# Design review: a minibinder against a Nocardioides DUF1949 domain-containing protein

A glycine lay in the middle of the binding site on this target, a DUF1949 domain-containing protein from Nocardioides. Having no side chain, it left a low spot on a face of β-strands, with valines, leucines and a histidine around it and acidic residues toward the rim.

The target sequence, possibly one domain of the protein: MRAALEAAGTRERRLLREVGLEVEHAEAGRVEGELRSRGVELLDVQWGASVHLVLGVAPSDDAATRALLAEVTAGAAEPVALGERWVDVGGVAGA

The starting binder, 88 residues long: SAVAELIAQIRAFLEFERWFRENYPEVFRRWLRRRRGEEEEEEGLSEEERRVLRGFRFQRAKFIARAERLIEEEGSEELRRLLAEIQA

Co-folded model of the target and the binder:
């Protein structure tokens, strides 16, 4: 059963919104961990002068995710829309 | 003021965008294609190129969001004009 689905259906795609969050180094580990524990898909983490997190958010989850970001960062979050991309089913988790 | 400060920051960002387009033209062109859904992000980019592109995307998104918010709160013809320029 599972093998047939894996062989046949790798071309399905869904729209994913890329949401960016800039956090200070001191908070980055805590914020990243909290977001992962709450099931948020992190597409990328880039360490520089500050830490840039890129979240992958389904359109239907957009409002809930933004509310969660406000909760995790105690209202300090300034999430930004980085764009949208189509992703293959099964490839959304990154890796 | 908050409006004047944001205007100055957006103008500095527009200078950075011009620099980015001039110094990394292939990366900039790939970013434009990605906005149209035609290309997967970051395949084949060097570490430096990925860093520059990421910084550009974050700053652009940040200033769009800040401009939209401040325009809504205070109303500014200059911010509206600059926002249109960023999004062009």
């Amino acid at each position: 059963m599972r093998a047939a689905l894996e062989a046949a259906g790798t071309r399905e795609r869904r729209l994913l919104r890329e949401v960016g969050l800039e956090v200070e180094h001191a908070e980055a580990g805590r914020v990243e961990g909290e977001l992962r524990s709450r099931g948020v898909e992190l597409l990328d983490v880039q360490w520089g002068a500050s830490v840039h997190l890129v979240l992958g958010v389904a359109p239907s989850d957009d409002a809930a995710t933004r509310a969660l970001l406000a909760e995790v960062t105690a209202g300090a979050a300034e999430p930004v829309a980085l764009g949208e991309r189509w992703v293959d089913v099964g490839g959304v988790a990154g890796a | 003021s908050a409006v004047a400060e944001l205007i100055a920051q957006i103008r500095a960002f527009l200078e950075f965008e011009r620099w980015f387009r001039e110094n990394y033209p292939e990366v900039f062109r790939r970013w434009l294609r990605r906005r149209r859904g035609e290309e997967e992000e970051e395949e084949g980019l060097s570490e430096e190129e990925r860093r520059v592109l990421r910084g550009f995307r974050f700053q652009r998104a940040k200033f769009i969001a800040r401009a939209e918010r401040l325009i809504e709160e205070e109303g500014s013809e200059e911010l509206r004009r600059l926002l249109a320029e960023i999004q062009a």

Every structure and outcome here was computed, and none rests on an experimental measurement.

The binder met the site mainly through its third helix. Its Phe58 lay over the target's Gly20, its Ala61 rested on Val80, and its Arg54 reached Asp44, Gln46 and Val54. At the rim, binder Arg34 and Arg57 formed salt bridges with target Glu18, as did binder Arg66 and Arg69 with target Glu78. A script chose the edits, and each trial was made on and compared with the best design so far, the incumbent.

## Trial 1: p.Lys62Phe

The p.Lys62Phe variant showed a loss in predicted affinity. The binder's Lys62, on the third helix, had only grazed the target's Glu22 and Val80. With phenylalanine there, the binder could not be placed reliably, leaving no new contacts to inspect. A flexible, positive side chain may have suited this acidic edge better than a rigid ring. The edit was dropped.

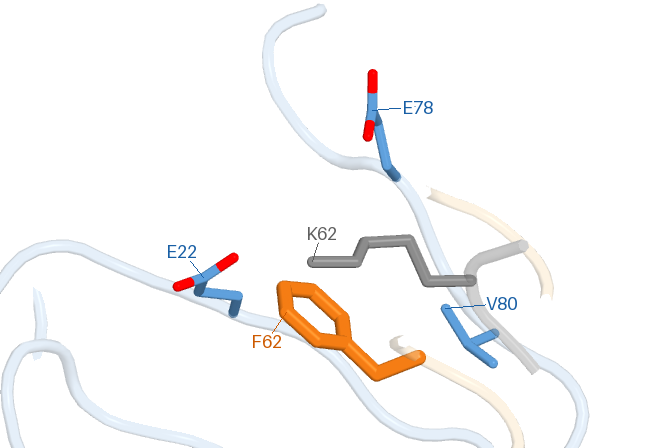
The binder's p.Lys62Phe beside target Glu22, Glu78 and Val80, with the old side chain in gray, the new one in orange and target residues in blue. Throughout, dashed lines are the polar contacts of just the one model drawn; the discussion ignores those that don't recur across predictions.

## Trial 2: p.Arg54Leu

After p.Arg54Leu, the predicted affinity for the target was far higher. The binder's Arg54 had lain against the target's Val54, formed a salt bridge with Asp44 and hydrogen-bonded to Gln46. Leucine gave up those polar bonds and settled against Gln46, His52 and Val54. Elsewhere, binder Phe58 lost touch with target Val54, and binder Arg69 lost its bridge to target Glu78.

The patch probably preferred a compact nonpolar group, which can be buried without the cost of stripping water from a charge. This variant became the incumbent.

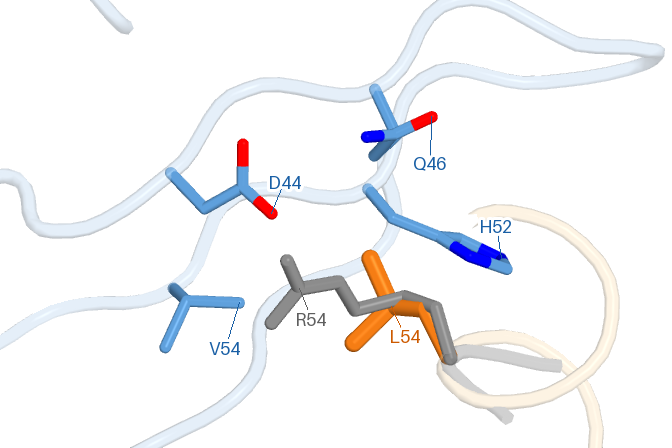
The binder's p.Arg54Leu with target Asp44, Gln46, His52 and Val54.

## Trial 3: p.Ile64Arg/p.Glu68Arg

Modelled binding, given p.Ile64Arg/p.Glu68Arg, rose. Neither of these third-helix positions held a lasting contact with the target before or after, so contacts did not explain the gain. The added positive charge may have complemented the acidic site from a distance, although the effects of the two edits could not be separated. Both were carried forward.

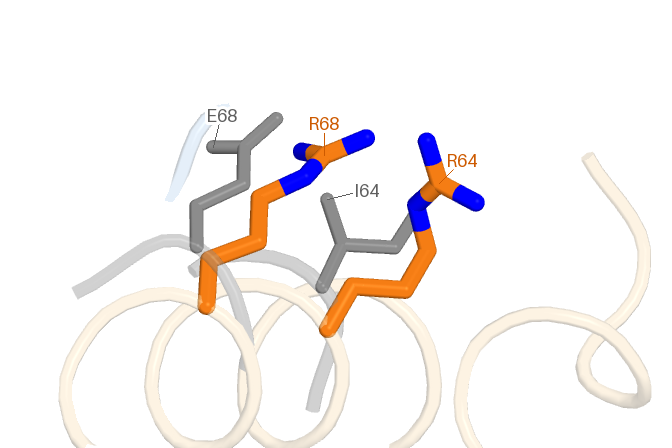
The binder's p.Ile64Arg/p.Glu68Arg, with no target residue near enough to be drawn.

## Trial 4: p.Gly55Asn

The binder bearing p.Gly55Asn was predicted to engage the target about as tightly as the incumbent did. Glycine and asparagine alike only brushed the target's His52. Although it sat next to the binder's Leu54, the added amide apparently found nothing useful to do. The incumbent stood.

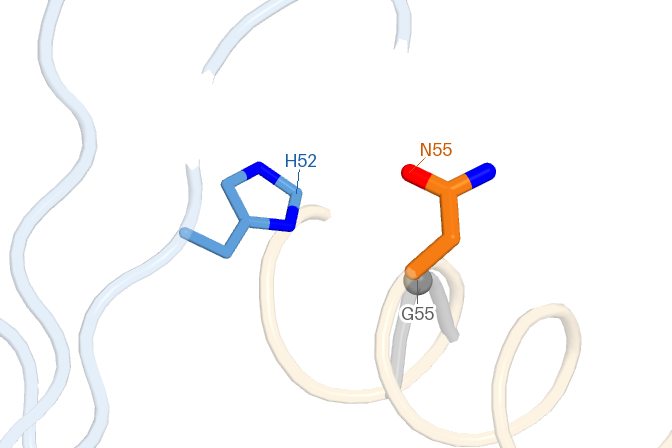
The binder's p.Gly55Asn beside target His52.

## Trial 5: p.Arg50Glu/p.Phe58Leu

The p.Arg50Glu/p.Phe58Leu variant showed a large loss in predicted affinity. In the incumbent, binder Arg50 had paired with target Asp44, while binder Phe58 had covered target Gly20, Leu21, His52, Val80 and Leu82. The variant gave no trustworthy bound arrangement. Glutamate could have repelled Asp44, and leucine could have filled the space above Gly20 less well than a ring, but neither edit was tested alone. Both were discarded.

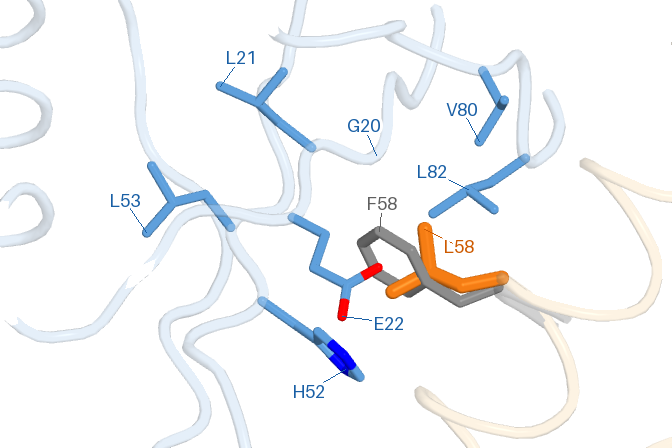
The binder's p.Phe58Leu among target residues including Gly20, Leu21, His52, Val80 and Leu82.

## Trial 6: p.Glu41Gln

After p.Glu41Gln, the computed affinity was about the same. Position 41 lay in the binder's acidic loop ahead of the third helix, and neither side chain kept a partner on the target. Removing this one charge seemed to matter little, and the edit was not kept.

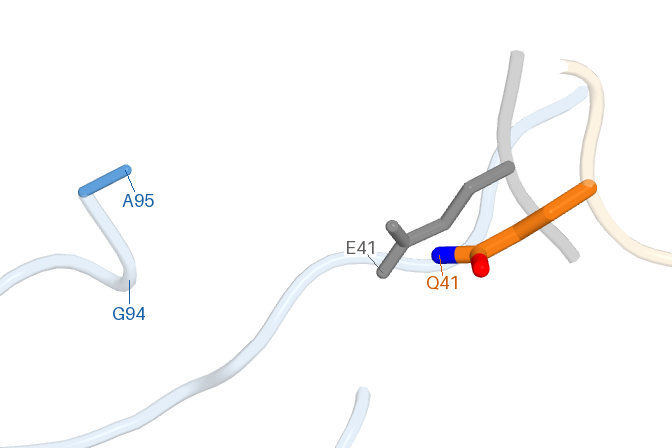
The binder's p.Glu41Gln near target Gly94 and Ala95.

## Trial 7: p.Arg51Leu/p.Arg66Gln

With p.Arg51Leu/p.Arg66Gln, predicted binding dropped. Binder position 51 only skimmed the target's Gln46, whether as arginine or leucine. Farther along the helix, Arg66 had formed a salt bridge with the target's Glu78, and the neutral glutamine made no lasting contact. That lost bridge was the likelier cause, though the edits came together and each removed a positive charge. Neither was retained.

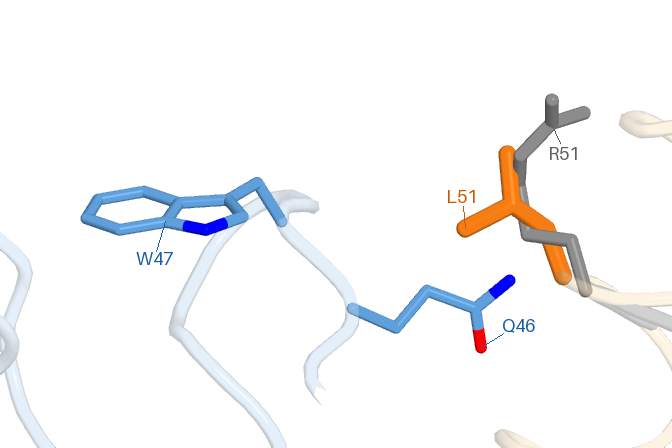
The binder's p.Arg51Leu beside target Gln46 and Trp47.

## Trial 8: p.Glu40Ser/p.Glu41Gly

The binder carrying p.Glu40Ser/p.Glu41Gly was expected to hold the target about as tightly as the incumbent did. Its Glu40 had formed a salt bridge with the target's Arg13, which serine lost, and position 41 stayed unengaged. A bridge from a presumably mobile, solvent-exposed loop may have been worth little. The incumbent remained unchanged.

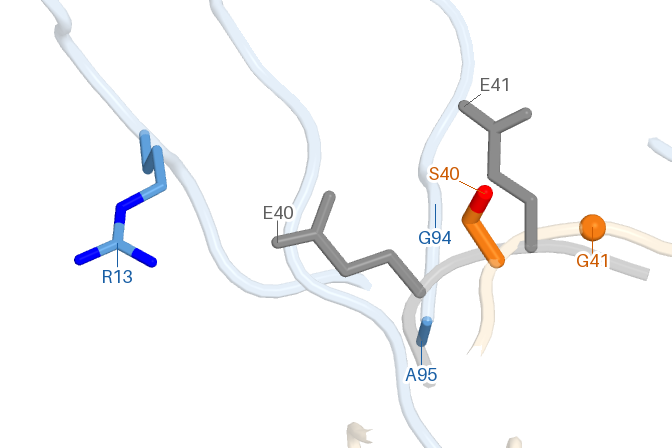
The binder's p.Glu40Ser/p.Glu41Gly with target Arg13, Gly94 and Ala95.

## Trial 9: p.Glu40Tyr/p.Arg51Gln/p.Leu54Ala

The combination p.Glu40Tyr/p.Arg51Gln/p.Leu54Ala brought a large loss in computed affinity. The binder's Leu54 had rested against the target's Gln46 and Val54, whereas alanine reached only Gln46. Binder Tyr40 lost the bridge to target Arg13, and binder Gln51 lost a glancing contact with target Gln46.

Since the Arg13 bridge had been dispensable in trial 8, the shortened side chain at 54 was the leading suspect, although it was not isolated. The edits were dropped.

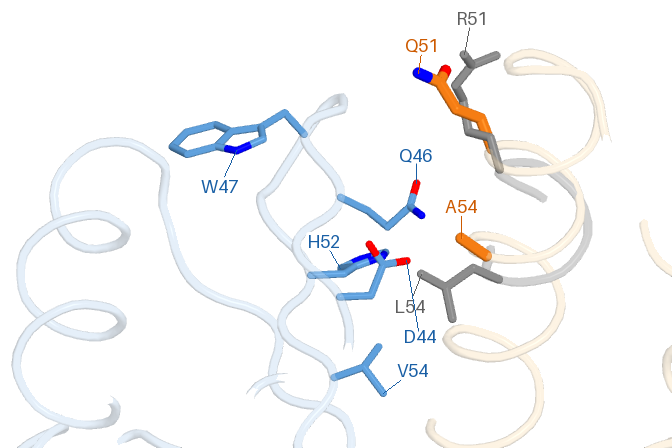
The binder's p.Arg51Gln/p.Leu54Ala with target Asp44, Gln46, Trp47, His52 and Val54.

## Trial 10: p.Glu43Asp/p.Phe58Ile

After p.Glu43Asp/p.Phe58Ile, the modelled affinity was essentially unchanged. Binder loop position 43 had no settled contact in either form. Isoleucine at 58 still met the target's Gly20, His52 and Leu82, but no longer Leu21 or Val80. Meanwhile, binder Gln59 gained a hydrogen bond to target Glu22, and binder Lys62 formed a salt bridge with that glutamate and leaned on target Glu78.

These additions may have offset the smaller footprint at the centre. An aromatic ring at 58 thus appeared not to be essential, but the incumbent was kept.

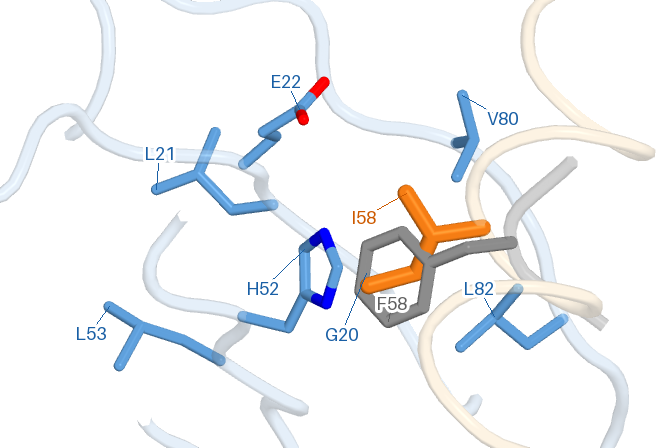
The binder's p.Phe58Ile among target residues including Gly20, Leu21, Glu22, His52, Val80 and Leu82.

## Trial 11: p.Arg66Tyr

Predicted binding, given p.Arg66Tyr, dropped sharply. The binder's Arg66 had paired with the target's Glu78, and tyrosine found no stable partner. Salt bridges appeared from binder Lys62 to target Glu22 and from binder Arg69 to target Glu78, without making up the loss. This single edit supported the reading of trial 7, that a positive charge at 66 mattered. Arginine stayed.

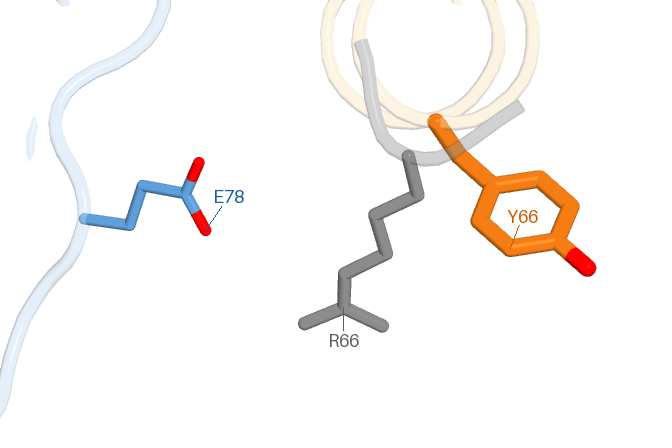
The binder's p.Arg66Tyr beside target Glu78.

## Trial 12: p.Glu41Trp/p.Arg50Asn/p.Leu54Tyr

The binder bearing p.Glu41Trp/p.Arg50Asn/p.Leu54Tyr was predicted to engage the target less tightly than the incumbent did. Its Tyr54 kept leucine's contacts with target Gln46 and Val54, extended to His52 and Leu82, and hydrogen-bonded to His52. Binder Arg69 also regained target Glu78. However, binder Asn50 lost the bridge to target Asp44, and Trp41 in the loop remained without a partner.

Broader contact did not bring a better result. The lost bridge or an awkward fit of the larger ring could have been responsible. None of the edits was kept.

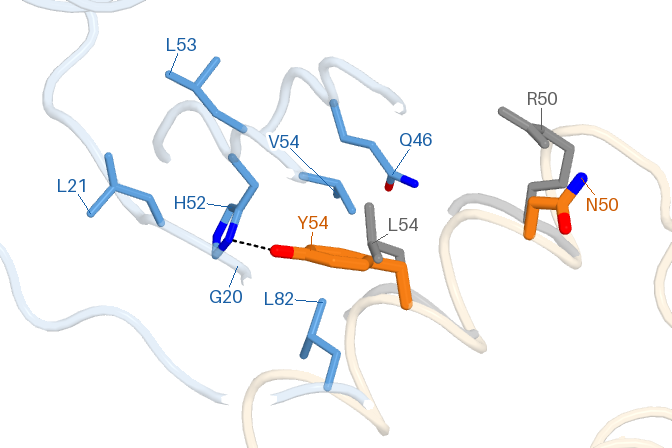
The binder's p.Arg50Asn/p.Leu54Tyr with target residues including Gln46, His52, Val54 and Leu82.

## Trial 13: p.Leu54Arg/p.Phe58Tyr/p.Ala61Arg

The p.Leu54Arg/p.Phe58Tyr/p.Ala61Arg variant showed a large loss in predicted affinity. The three original binder residues had formed a nonpolar stripe across the target's Val54, Gly20 and Val80, and no dependable complex emerged once they were changed. Restoring Arg54 undid the favorable edit of trial 2, and arginine at 61 may have crowded Val80. The effect of tyrosine could not be read in that company. The incumbent stood.

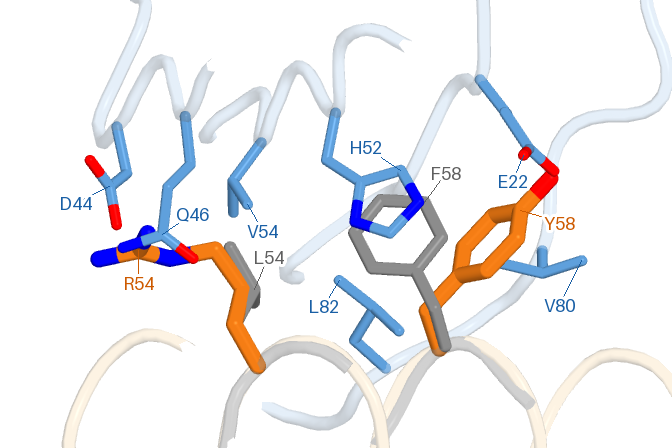
The binder's p.Leu54Arg/p.Phe58Tyr, laid onto the earlier design's pose, with target Glu22, Asp44, Gln46, His52, Val54, Val80 and Leu82.

## Trial 14: p.Leu54Gln/p.Arg57Met

After p.Leu54Gln/p.Arg57Met, the expected affinity was far lower. Binder Gln54 touched target Gln46 but lost Val54, and binder Met57 stayed on target Leu82 but lost the salt bridge to Glu18. The binder's Phe58 traded target Val80 for Val54, its Glu41 came near the like-charged target Glu18, and its Arg69 paired with target Glu78.

The edits put a polar group on a nonpolar patch and removed a charge opposite an acid, and either change could have hurt. Both were discarded.

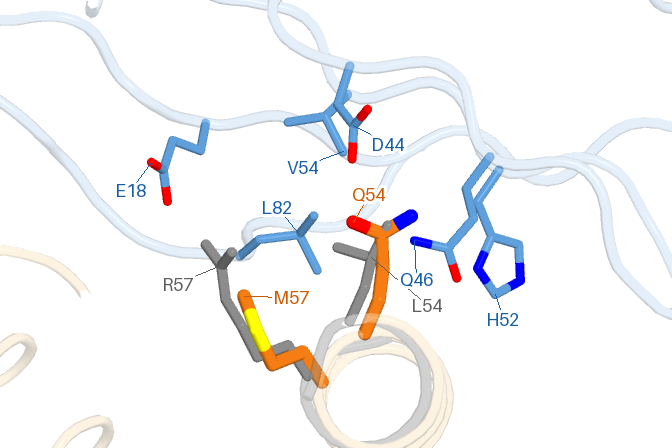
The binder's p.Leu54Gln/p.Arg57Met with target Glu18, Asp44, Gln46, His52, Val54 and Leu82.

## Trial 15: p.Phe58Tyr/p.Phe63Tyr/p.Ala65Gln

With p.Phe58Tyr/p.Phe63Tyr/p.Ala65Gln, computed binding rose. The binder's Tyr58 kept the ring over target Gly20, Leu21, His52 and Val80, exchanged Leu82 for Glu22, and hydrogen-bonded to the backbone of Glu78. Binder Gln65 bonded to the backbone of target Pro79, where alanine had made no lasting contact, while position 63 stayed out of the interface. In addition, binder Lys62 came to rest on target Glu78, and binder Arg34 no longer sat near the like-charged target Arg85.

Hydrogen bonds to this target loop plausibly drove the gain, though no single edit could take the credit. The result also suggested that Tyr58 had not been the main problem in trial 13. All three edits entered the incumbent.

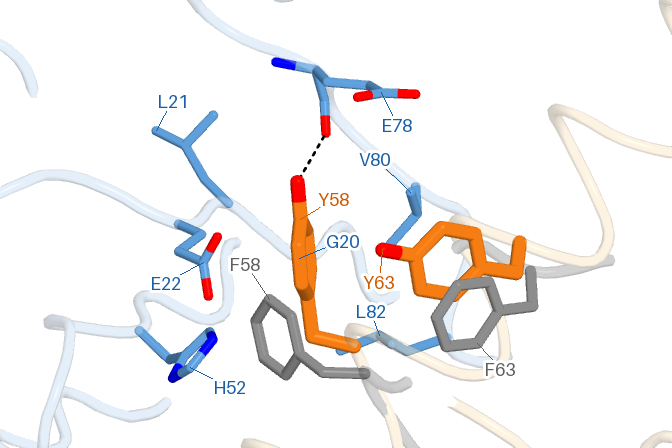
The binder's p.Phe58Tyr/p.Phe63Tyr with target Gly20, Leu21, Glu22, His52, Glu78, Val80 and Leu82.

## Trial 16: p.Glu47Leu/p.Arg50Gln

The binder carrying p.Glu47Leu/p.Arg50Gln was modelled as holding the target about as tightly as the incumbent did. Position 47, early in the third helix, made only glancing contact with the target's Gln46 either way. Binder Gln50 gave up the salt bridge to target Asp44 for a hydrogen bond to Gln46. That bridge therefore seemed replaceable, at least when another polar contact took over. The edits were not adopted.

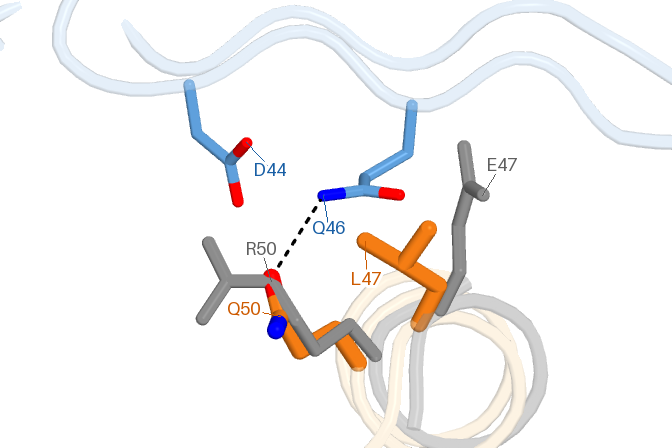
The binder's p.Glu47Leu/p.Arg50Gln beside target Asp44 and Gln46.

## The resulting design

The best design was the one from trial 15, carrying p.Arg54Leu/p.Phe58Tyr/p.Phe63Tyr/p.Ile64Arg/p.Ala65Gln/p.Glu68Arg. Its predicted binding was far better than that of the starting binder, and its interface was modelled with confidence.

Its sequence: SAVAELIAQIRAFLEFERWFRENYPEVFRRWLRRRRGEEEEEEGLSEEERRVLLGFRYQRAKYRQRARRLIEEEGSEELRRLLAEIQA

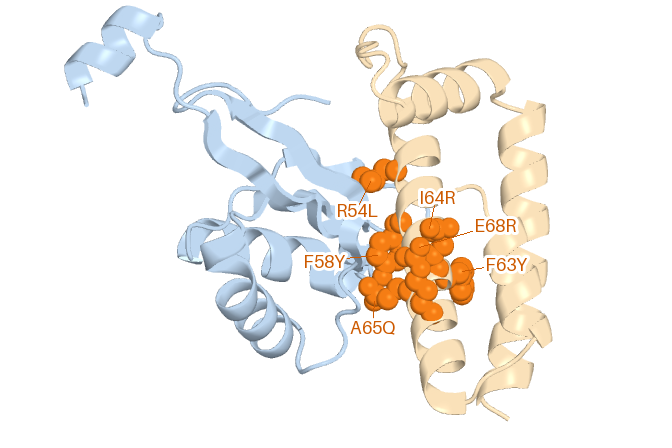
The whole final complex, with the target in pale blue, the binder in pale orange and the side chains that differ from the start as orange spheres.

## What this target wanted from a binder

The predictions favored a helix with a largely nonpolar centre and positive flanks. At binder position 54 they favored leucine against the target's Gln46, His52 and Val54. Arginine was much poorer there, and alanine, glutamine and tyrosine appeared only in losing combinations. Position 58 called for a bulky side chain over target Gly20, with phenylalanine and isoleucine both serviceable and tyrosine present in the best design. That design kept a small Ala61 against target Val80, and reached the backbone of the target's Glu78 and Pro79 through Tyr58 and Gln65.

At the rim, the clearest preference was for binder Arg66 opposite target Glu78. The predictions also favored keeping Lys62 and, less certainly, Arg57 opposite target Glu18, along with the arginines introduced together at 64 and 68. Binder position 50 accepted arginine or glutamine, and Arg51 ended up against target Gln46 and Gly48. Edits confined to the binder's acidic loop made little difference.

The predictions argued against phenylalanine at 62, removing the charge at 66, and shrinking 54 or making it polar. On the weaker evidence of combined edits, they also argued against an acid at 50 and a long, charged side chain at 61.